Side-chain changes in an antibody Fv against an OmpR/PhoB-type domain-containing protein

The starting design was an antibody Fv modelled with both variable domains against an OmpR/PhoB-type domain-containing protein from the Rhizobium/Agrobacterium group. Nothing here was measured; every structure and outcome was computed. Numbering runs sequentially along each chain, not by an antibody scheme.

Target: MKKSITPAPVFLKFTGYMIQDFEMFESLDGVLLLGLYHLTKKERNELNTFLASLLRSDISDRLIGDLWNTSNAEFGAEGKGIRWLLNRTVELIEGDDGTDGYYLRRS

Starting design: VH: QVQLEQSGAEVKKPGSSVKVSCKASGPTSSKITLSWVRQAPGQGLEWMGRIMVNNGNTNYAQKFQGRVTFTADKSTATSYMELRSLKSEDTAVYYCARRDSSISGSSSDVWGLGTTVTVSS VL: DIVMTQSPLSLPVIPGEPASISCRSSQSLQVILGNVLFDWYLQKPGQSPQLLIYLVSKRFSGVPDRFSGSGSGTDFTLTISRVEAEDVGVYYCLQKTLESYLTFGGGTKLEIK

Modelled complex:
């Protein structure tokens, strides 16, 4: 029997900011922070709970890839790349790096 | 190399509907965002909206909101655009287009050859 | 709604000479860490459109370096340093919002004198 992961609603909201032009950022941290900044503190906590629980499990790269492929993200990667992104997202939430809406300023 | 194959030309009467198909062939992609763009004779490109094929999420340009529906069938790799309540000004070539982006790979930008829809009384 | 206005509408050129195409938005476009979601497309006669430039100034894969893009705010420019016969067609600018709403410019027809 194939397993599948039901995404939390906040994960769908977060991935809506994973835009296909992500290379405009110096690193993928930039696009992750774009998404995190559009979340409330409560939503960031909900996202962290979902991701941390998922990543602690023995979830395969294939299932992580499937989760991402059904999300609102506009770019893709192999499951290892997605695992890295999700771990980095958790690190950014838990690290409280102080970044705020700077990258959304209009020209 | 991905290719987008569109359905054949259509001649329609005012007030009817048209449904144009767009089938992807070639290497599979992990994420698919498909835009629909039309071009009336002698005119420029007009974005109609987009669909995220993997989850069915749609954005429609305001001009078409309420008149257009995008759908997708992942099992056949085919997407559809239905435009209702046709008028003569809907006469155009209708394109499907997608741009694939990957963290670890190259990006692509692929357009169908277009489907001519003629609305005449 | 954002309106993208291109000029000129028609641009006759002599092969080997430079060409410049302007695109103006009705309002300042979103800036994301100093970047704007703004593209240039070319539609050659009888063909589907093809991407030339994305993120204002980045050449898409396979696009010759004679094509360059620049601009900010409301004013954007596509420059061809030395026009070749194969560059004939209609050029469109395109903007994209974070919500994935797109708007094309009206087009600029480049043609040989």
């Amino acid at each position: 029997m194939k397993k599948s992961i039901t995404p939390a609603p906040v994960f769908l909201k977060f991935t809506g900011y994973m835009i296909q032009d992500f290379e405009m950022f110096e690193s993928l941290d930039g696009v992750l922070l774009l998404g995190l900044y559009h979340l409330t503190k409560k939503e960031r906590n909900e996202l962290n709970t979902f991701l941390a629980s998922l990543l602690r499990s023995d979830i395969s790269d294939r299932l992580i890839g499937d989760l991402w492929n059904t999300s609102n993200a506009e770019f893709g990667a192999e499951g290892k790349g997605i695992r890295w992104l999700l771990n980095r997202t958790v690190e950014l939430i838990e690290g409280d790096d102080g970044t705020d809406g700077y990258y959304l300023r209009r020209s | 190399q991905v290719q987008l194959e569109q359905s054949g030309a259509e001649v329609k009467k005012p007030g009817s509907s048209v449904k144009v198909s767009c089938k992807a062939s070639g290497p599979t992609s992990s994420k698919i965002t498909l835009s629909w763009v039309r071009q009336a004779p002698g005119q420029g490109l007009e974005w109609m909206g987009r669909i995220m094929v993997n989850n069915g999420n749609t954005n429609y340009a305001q001009k078409f909101q309420g008149r257009v529906t995008f759908t997708a069938d992942k099992s056949t790799a085919t997407s559809y655009m239905e435009l209702r309540s046709l008028k003569s000004e809907d006469t155009a070539v209708y394109y499907c287009a997608r741009r694939d982006s990957s963290i670890s790979g190259s990006s692509s930008d692929v357009w169908g050859l277009g489907t001519t829809v003629t609305v005449s009384s | 709604d954002i309106v993208m206005t291109q000029s000129p509408l028609s641009l006759p050129v002599i092969p080997g000479e430079p060409a410049s195409i302007s695109c103006r938005s009705s309002q300042s476009l979103q800036v994301i860490l100093g970047n704007v979601l703004f593209d240039w497309y070319l539609q050659k006669p009888g063909q589907s459109p093809q991407l030339l430039i994305y993120l204002v100034s980045k050449r898409f894969s396979g696009v010759p370096d004679r094509f360059s893009g620049s601009g900010s705010g409301t004013d954007f420019t596509l420059t061809i340093s030395r026009v070749e016969a194969e560059d004939v067609g209609v050029y469109y600018c395109l903007q994209k919002t974070l919500e994935s709403y797109l708007t094309f410019g009206g087009g600029t027809k480049l043609e040989i004198k």

The heavy chain covered target Asn69 to Ala77. In CDR-H3, heavy-chain Ile103 made a backbone hydrogen bond to target Gly76 and nestled among target Leu28, Phe75, Ala77 and Leu85. Heavy-chain Arg99 paired with target Asp21, while light-chain Lys96 bridged target Asp21 and Glu74. Alongside, CDR-L1 lay over target Met24 and Phe25.

With light-chain Lys96Ile/Leu98Val, the predicted hold on the target loosened greatly relative to the starting design. The old lysine had paired with two target carboxylates, and the leucine had rested on target Ile19. The variant could not be placed reliably. Lost charge pairing was a plausible cause, though the two changes were not separated.

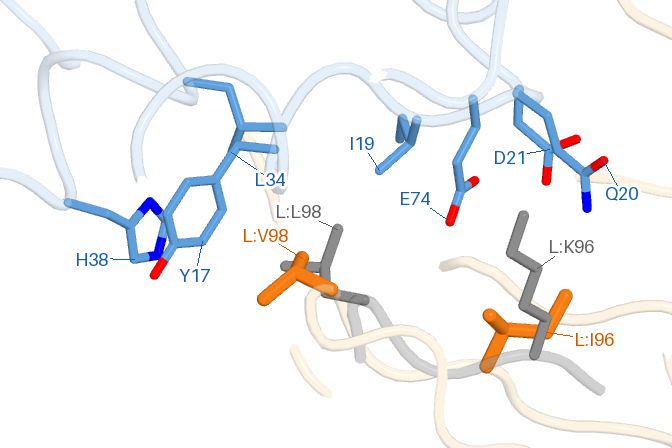
Light-chain Lys96Ile/Leu98Val near target Ile19, Asp21 and Glu74, with old side chains gray, new ones orange and target residues blue. The close-ups each come from a single predicted structure, whose polar contacts are dashed; some don't hold up in repeat predictions, and the text doesn't count them.

Introducing light-chain Asn35Val improved predicted binding, and this variant became the incumbent. The asparagine had lain against target Met24, whereas valine also reached target Phe25 and Leu34. A small nonpolar side chain probably suited that greasy patch better than an amide.

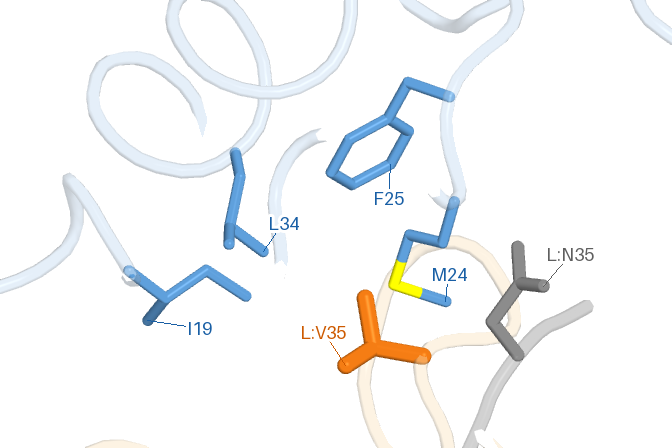
Light-chain Asn35Val beside target Met24, Phe25 and Leu34, with the old binder laid onto the new pose.

The variant combining heavy-chain Ser102Gly with light-chain Val36Asp/Leu55Phe was predicted to bind far less strongly than the incumbent. The serine and valine had only grazed the target, while the leucine had sat against target Asp21, Glu23 and Met24. No dependable model emerged, so repulsion between the new aspartate and this acidic stretch remained a guess.

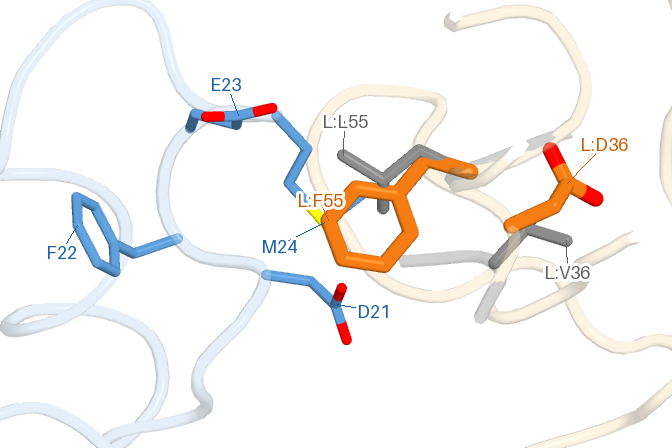
Light-chain Val36Asp/Leu55Phe laid onto the earlier pose, near target Asp21, Glu23 and Met24.

Heavy-chain Lys31Tyr/Arg99Ser underperformed the incumbent by a wide margin in the predictions. The lysine had hydrogen-bonded to the backbone of target Asn69, Ser71 and Ala73; tyrosine bonded only to Asn69. Serine engaged target Gln20 but could not replace the arginine's salt bridge to target Asp21. The Fv settled differently, gaining some polar contacts and shedding others from CDR-H2.

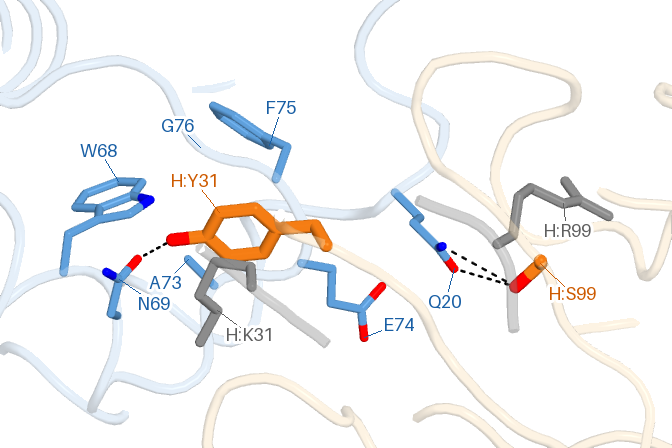
Heavy-chain Lys31Tyr/Arg99Ser with target Gln20, Asn69, Ala73 and Glu74.

The light-chain Tyr54His/Leu98Asn form was computed to perform far worse than the incumbent. The framework tyrosine had hydrogen-bonded to target Glu23, and the leucine had touched target Ile19 and Leu34. Histidine's shorter reach or an amide on a nonpolar surface could have been costly, but the variant's placement was too uncertain to tell.

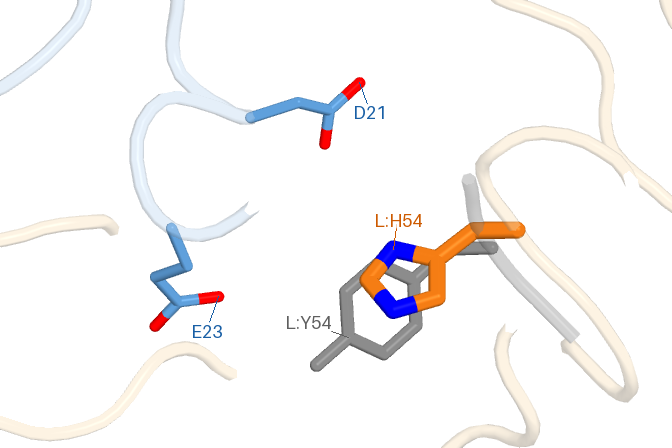
Light-chain Tyr54His beside target Asp21 and Glu23.

What heavy-chain Thr33Ile and light-chain Leu33Arg produced together was tighter predicted binding, and both were kept. The threonine had made no lasting contact, whereas isoleucine leaned on target Glu74. The light-chain leucine had touched target Leu33 and Leu34; arginine kept Leu34, reached target Leu104 and hydrogen-bonded to the backbone of target Tyr103 and Leu104. Its aliphatic stem and polar tip seemed suited to that mixed surface, although either change could have supplied the gain.

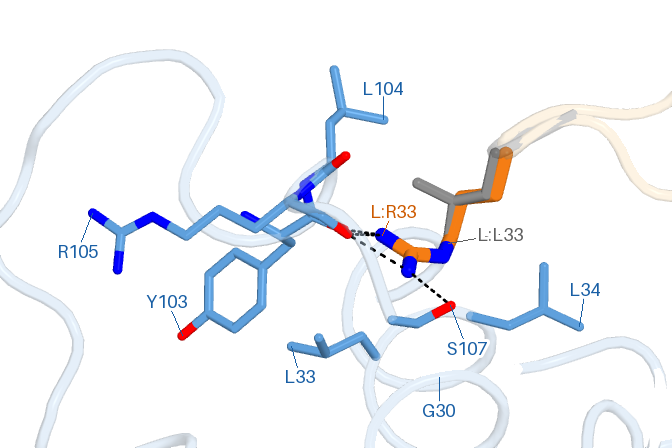
Light-chain Leu33Arg among target Leu34, Tyr103 and Leu104.

With heavy-chain Arg99Asp and light-chain Arg33Ile, the modelled grip weakened sharply, and no trustworthy arrangement was found. The first change put a negative charge where arginine had paired with target Asp21. The second removed the side chain that had bonded to the backbone of target Tyr103 and Leu104. Both were plausible liabilities.

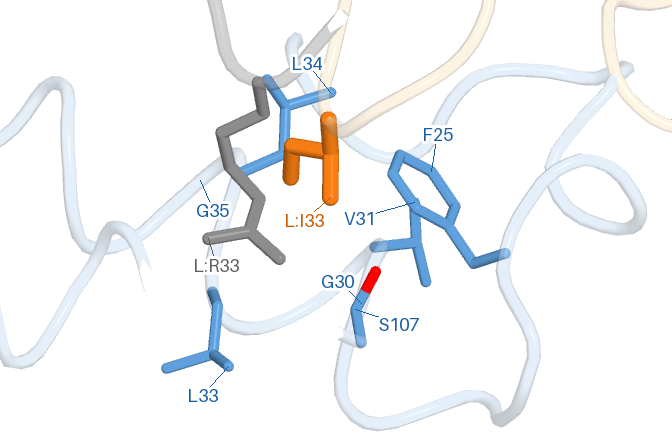
Light-chain Arg33Ile laid onto the earlier pose, near target Phe25, Leu33 and Leu34.

Introducing heavy-chain Arg99Asn alone brought a steep decline in predicted binding. Arginine had lain along target Gln20, bonded to it through the backbone and paired with target Asp21, and the variant had no reliable fit. This isolated the arginine's importance, presumably a matter of reach, charge or both.

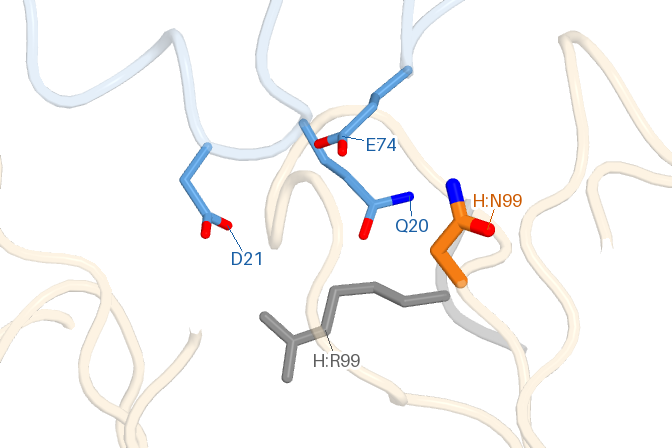
Heavy-chain Arg99Asn laid onto the earlier pose, with target Gln20, Asp21 and Glu74.

The light-chain Leu29Met/Leu37Ile variant was predicted to bind more strongly than the incumbent and replaced it. Light-chain position 29 had no persistent target contact before or after. At light-chain 37, leucine had merely brushed target Ile19 and Asp21, whereas isoleucine settled against target Asp21 and Met24, perhaps because its branching fitted better. Heavy-chain Arg50 gained a salt bridge to target Glu74, while heavy-chain Arg99 lost its bridge to Asp21, suggesting that this bridge was not all that Arg99 offered.

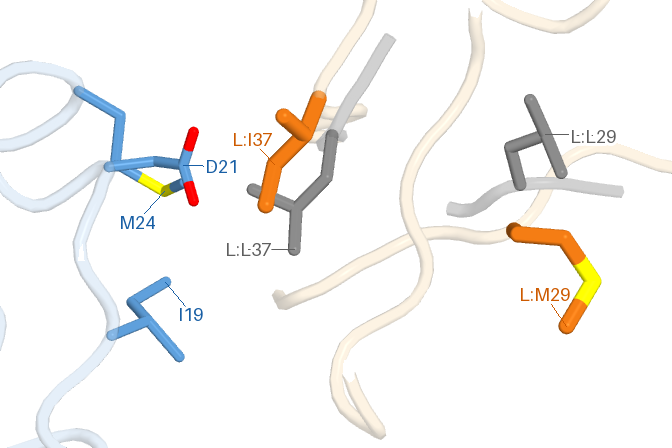
Light-chain Leu29Met/Leu37Ile with target Ile19, Asp21 and Met24.

Light-chain Arg33Leu/Val35Asn/Ile37Leu, which restored three starting residues, fell short of the incumbent in the predictions. Light-chain 33 traded a hydrogen bond, by then to target Ser107, for packing against target Phe25, Leu34 and Leu104. The other two positions kept their partners, but light-chain Val31 and Ile32 lost nonpolar contacts, so the cost may have been spread along the loop.

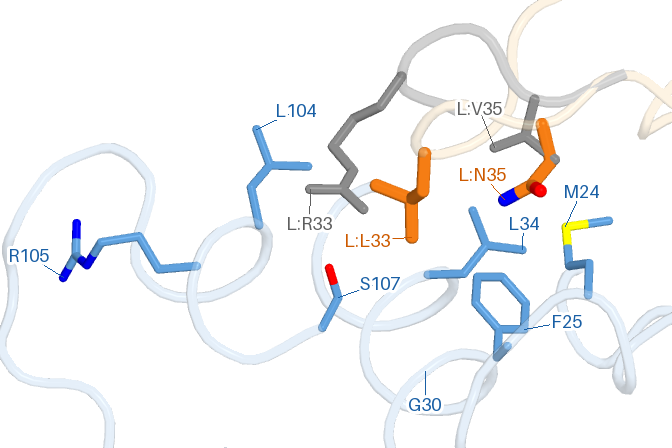
Light-chain Arg33Leu/Val35Asn near target Met24, Phe25, Leu34 and Ser107.

The form carrying heavy-chain Ile103Val and light-chain Ile37Phe was computed to perform much worse than the incumbent. Valine kept the backbone bond to target Gly76 but no longer reached target Leu85. Phenylalanine added target Ile19, while light-chain Val31 and Ile32 again lost packing. An underfilled pocket or a displaced loop was possible, though these modest differences hardly explained so large a drop.

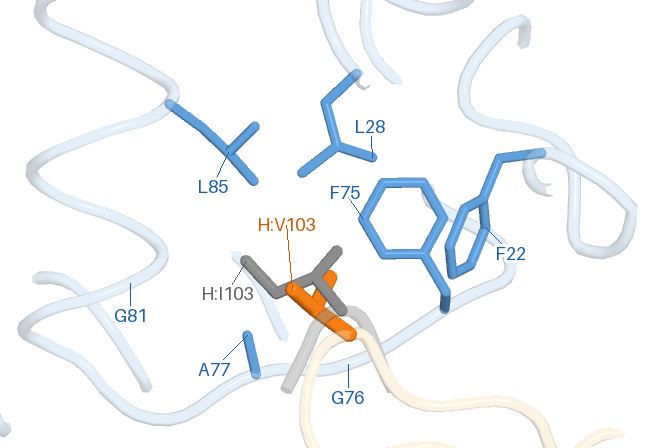
Heavy-chain Ile103Val among target Leu28, Phe75, Ala77 and Leu85.

Heavy-chain Ser30His/Ser101Ile with light-chain Leu55Phe produced weaker predicted binding. Histidine lay against target Gly76 to Glu78, where serine had made little contact, and phenylalanine added target Asp21. Isoleucine gained target Phe22 but lacked its predecessor's backbone bond to Gly76, and the salt bridge from heavy-chain Arg50 disappeared. The extra packing apparently did not repay the lost polar interactions.

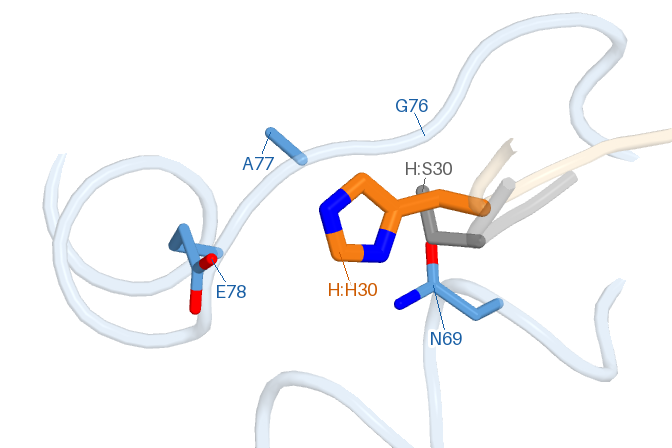
Heavy-chain Ser30His beside target Gly76, Ala77 and Glu78.

With light-chain Arg33Leu/Ile37Leu, the predicted hold loosened. The hydrogen bond to target Ser107 gave way to nonpolar contacts, light-chain 37 only skimmed the surface, and light-chain Val31 and Ile32 lost packing once more. Since light-chain Val35 stayed in place, these two reversions were enough to cause a decline.

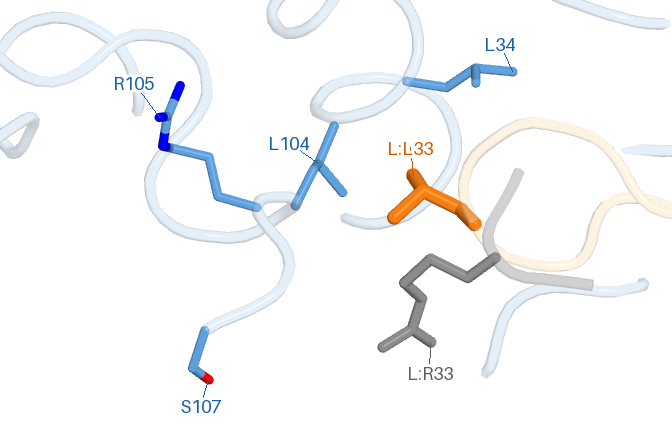
Light-chain Arg33Leu with target Leu34, Leu104 and Ser107.

Introducing heavy-chain Ser101Arg with light-chain Val35Asn/Ser100Lys improved predicted binding, and all three were carried forward. Arginine preserved the backbone bond to target Gly76, extended its packing to target Phe22 and Phe75, and formed a salt bridge with target Glu23. Lysine replaced serine's hydrogen bond to target Glu74 with a salt bridge and reached the backbone of target Gly16. Asparagine touched target Met24, as valine had. The new charge pairs were the likeliest explanation, though neither was tested alone.

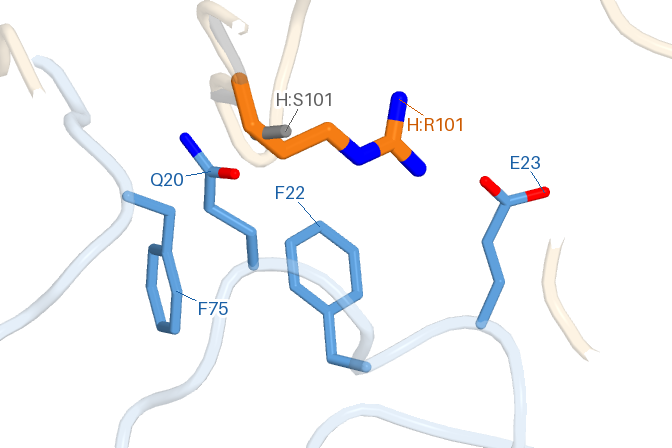
Heavy-chain Ser101Arg among target Gln20, Phe22, Glu23 and Phe75.

The light-chain Arg33Leu/Ile37Leu/Lys96Arg variant was predicted to bind less strongly than the incumbent. Light-chain 33 lost its hydrogen bond to the backbone of target Leu104, and light-chain 37 lost target Met24. The new arginine paired with target Asp21 but, unlike lysine, missed target Glu74. Its share of the decline was unclear, because the two leucines had already fared poorly together.

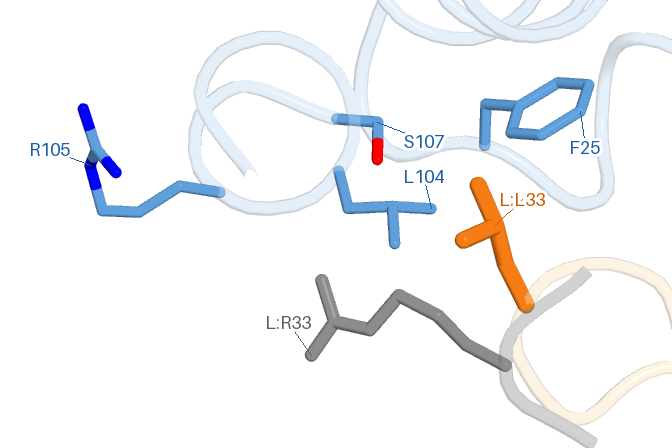
Light-chain Arg33Leu near target Phe25, Leu104 and Ser107.

Heavy-chain Lys31Val with light-chain Ile37Arg roughly matched the incumbent in the predictions and was not adopted. Valine gave up the lysine's hydrogen bonds to the target backbone but still lay against target Asn69, Phe75 and Gly76. Arginine kept the isoleucine's packing and added a salt bridge to target Asp21. A loss and a gain may have cancelled, or neither mattered much.

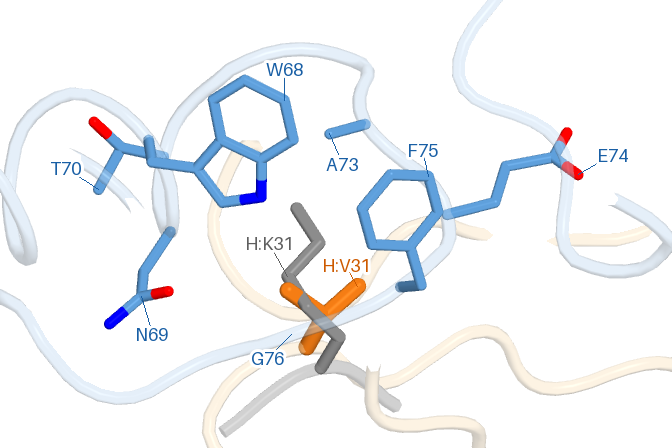
Heavy-chain Lys31Val beside target Asn69, Glu74, Phe75 and Gly76.

The best design carried heavy-chain Thr33Ile/Ser101Arg and light-chain Leu29Met/Leu33Arg/Leu37Ile/Ser100Lys, with light-chain 35 back at asparagine. It was predicted to bind far better than the start, through a confidently modelled interface.

Final design: VH: QVQLEQSGAEVKKPGSSVKVSCKASGPTSSKIILSWVRQAPGQGLEWMGRIMVNNGNTNYAQKFQGRVTFTADKSTATSYMELRSLKSEDTAVYYCARRDRSISGSSSDVWGLGTTVTVSS VL: DIVMTQSPLSLPVIPGEPASISCRSSQSMQVIRGNVIFDWYLQKPGQSPQLLIYLVSKRFSGVPDRFSGSGSGTDFTLTISRVEAEDVGVYYCLQKTLEKYLTFGGGTKLEIK

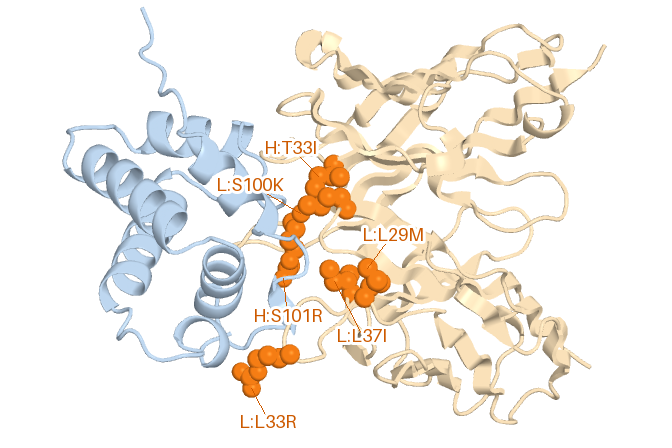
The whole final complex, with the target pale blue, the binder pale orange and side chains that differ from the start as orange spheres.

Taken together, the predictions favored long, positively charged side chains around target Asp21, Glu23 and Glu74: arginine at heavy-chain 50, 99 and 101, and lysine at light-chain 96 and 100. The evidence was cleanest for heavy-chain Arg99. They also favored heavy-chain Ile103 in the hydrophobic pocket by target Leu28 and Phe75, with the CDR-H3 backbone bonded to target Gly76.

Over target Met24, Phe25 and Leu34, the preferred CDR-L1 kept light-chain Val31 and Ile32 in nonpolar contact and combined light-chain Arg33 with Ile37. Valine at light-chain 35 helped on its own, although the best design did without it.

The predictions argued against replacing heavy-chain Arg99 with a short neutral or acidic residue, and against returning light-chain 33 and 37 together to leucine. Removing the charge at light-chain 96, shortening heavy-chain Ile103, altering light-chain Tyr54 or Leu98, and putting phenylalanine at light-chain 55 also looked unfavorable, but each was seen only alongside other changes.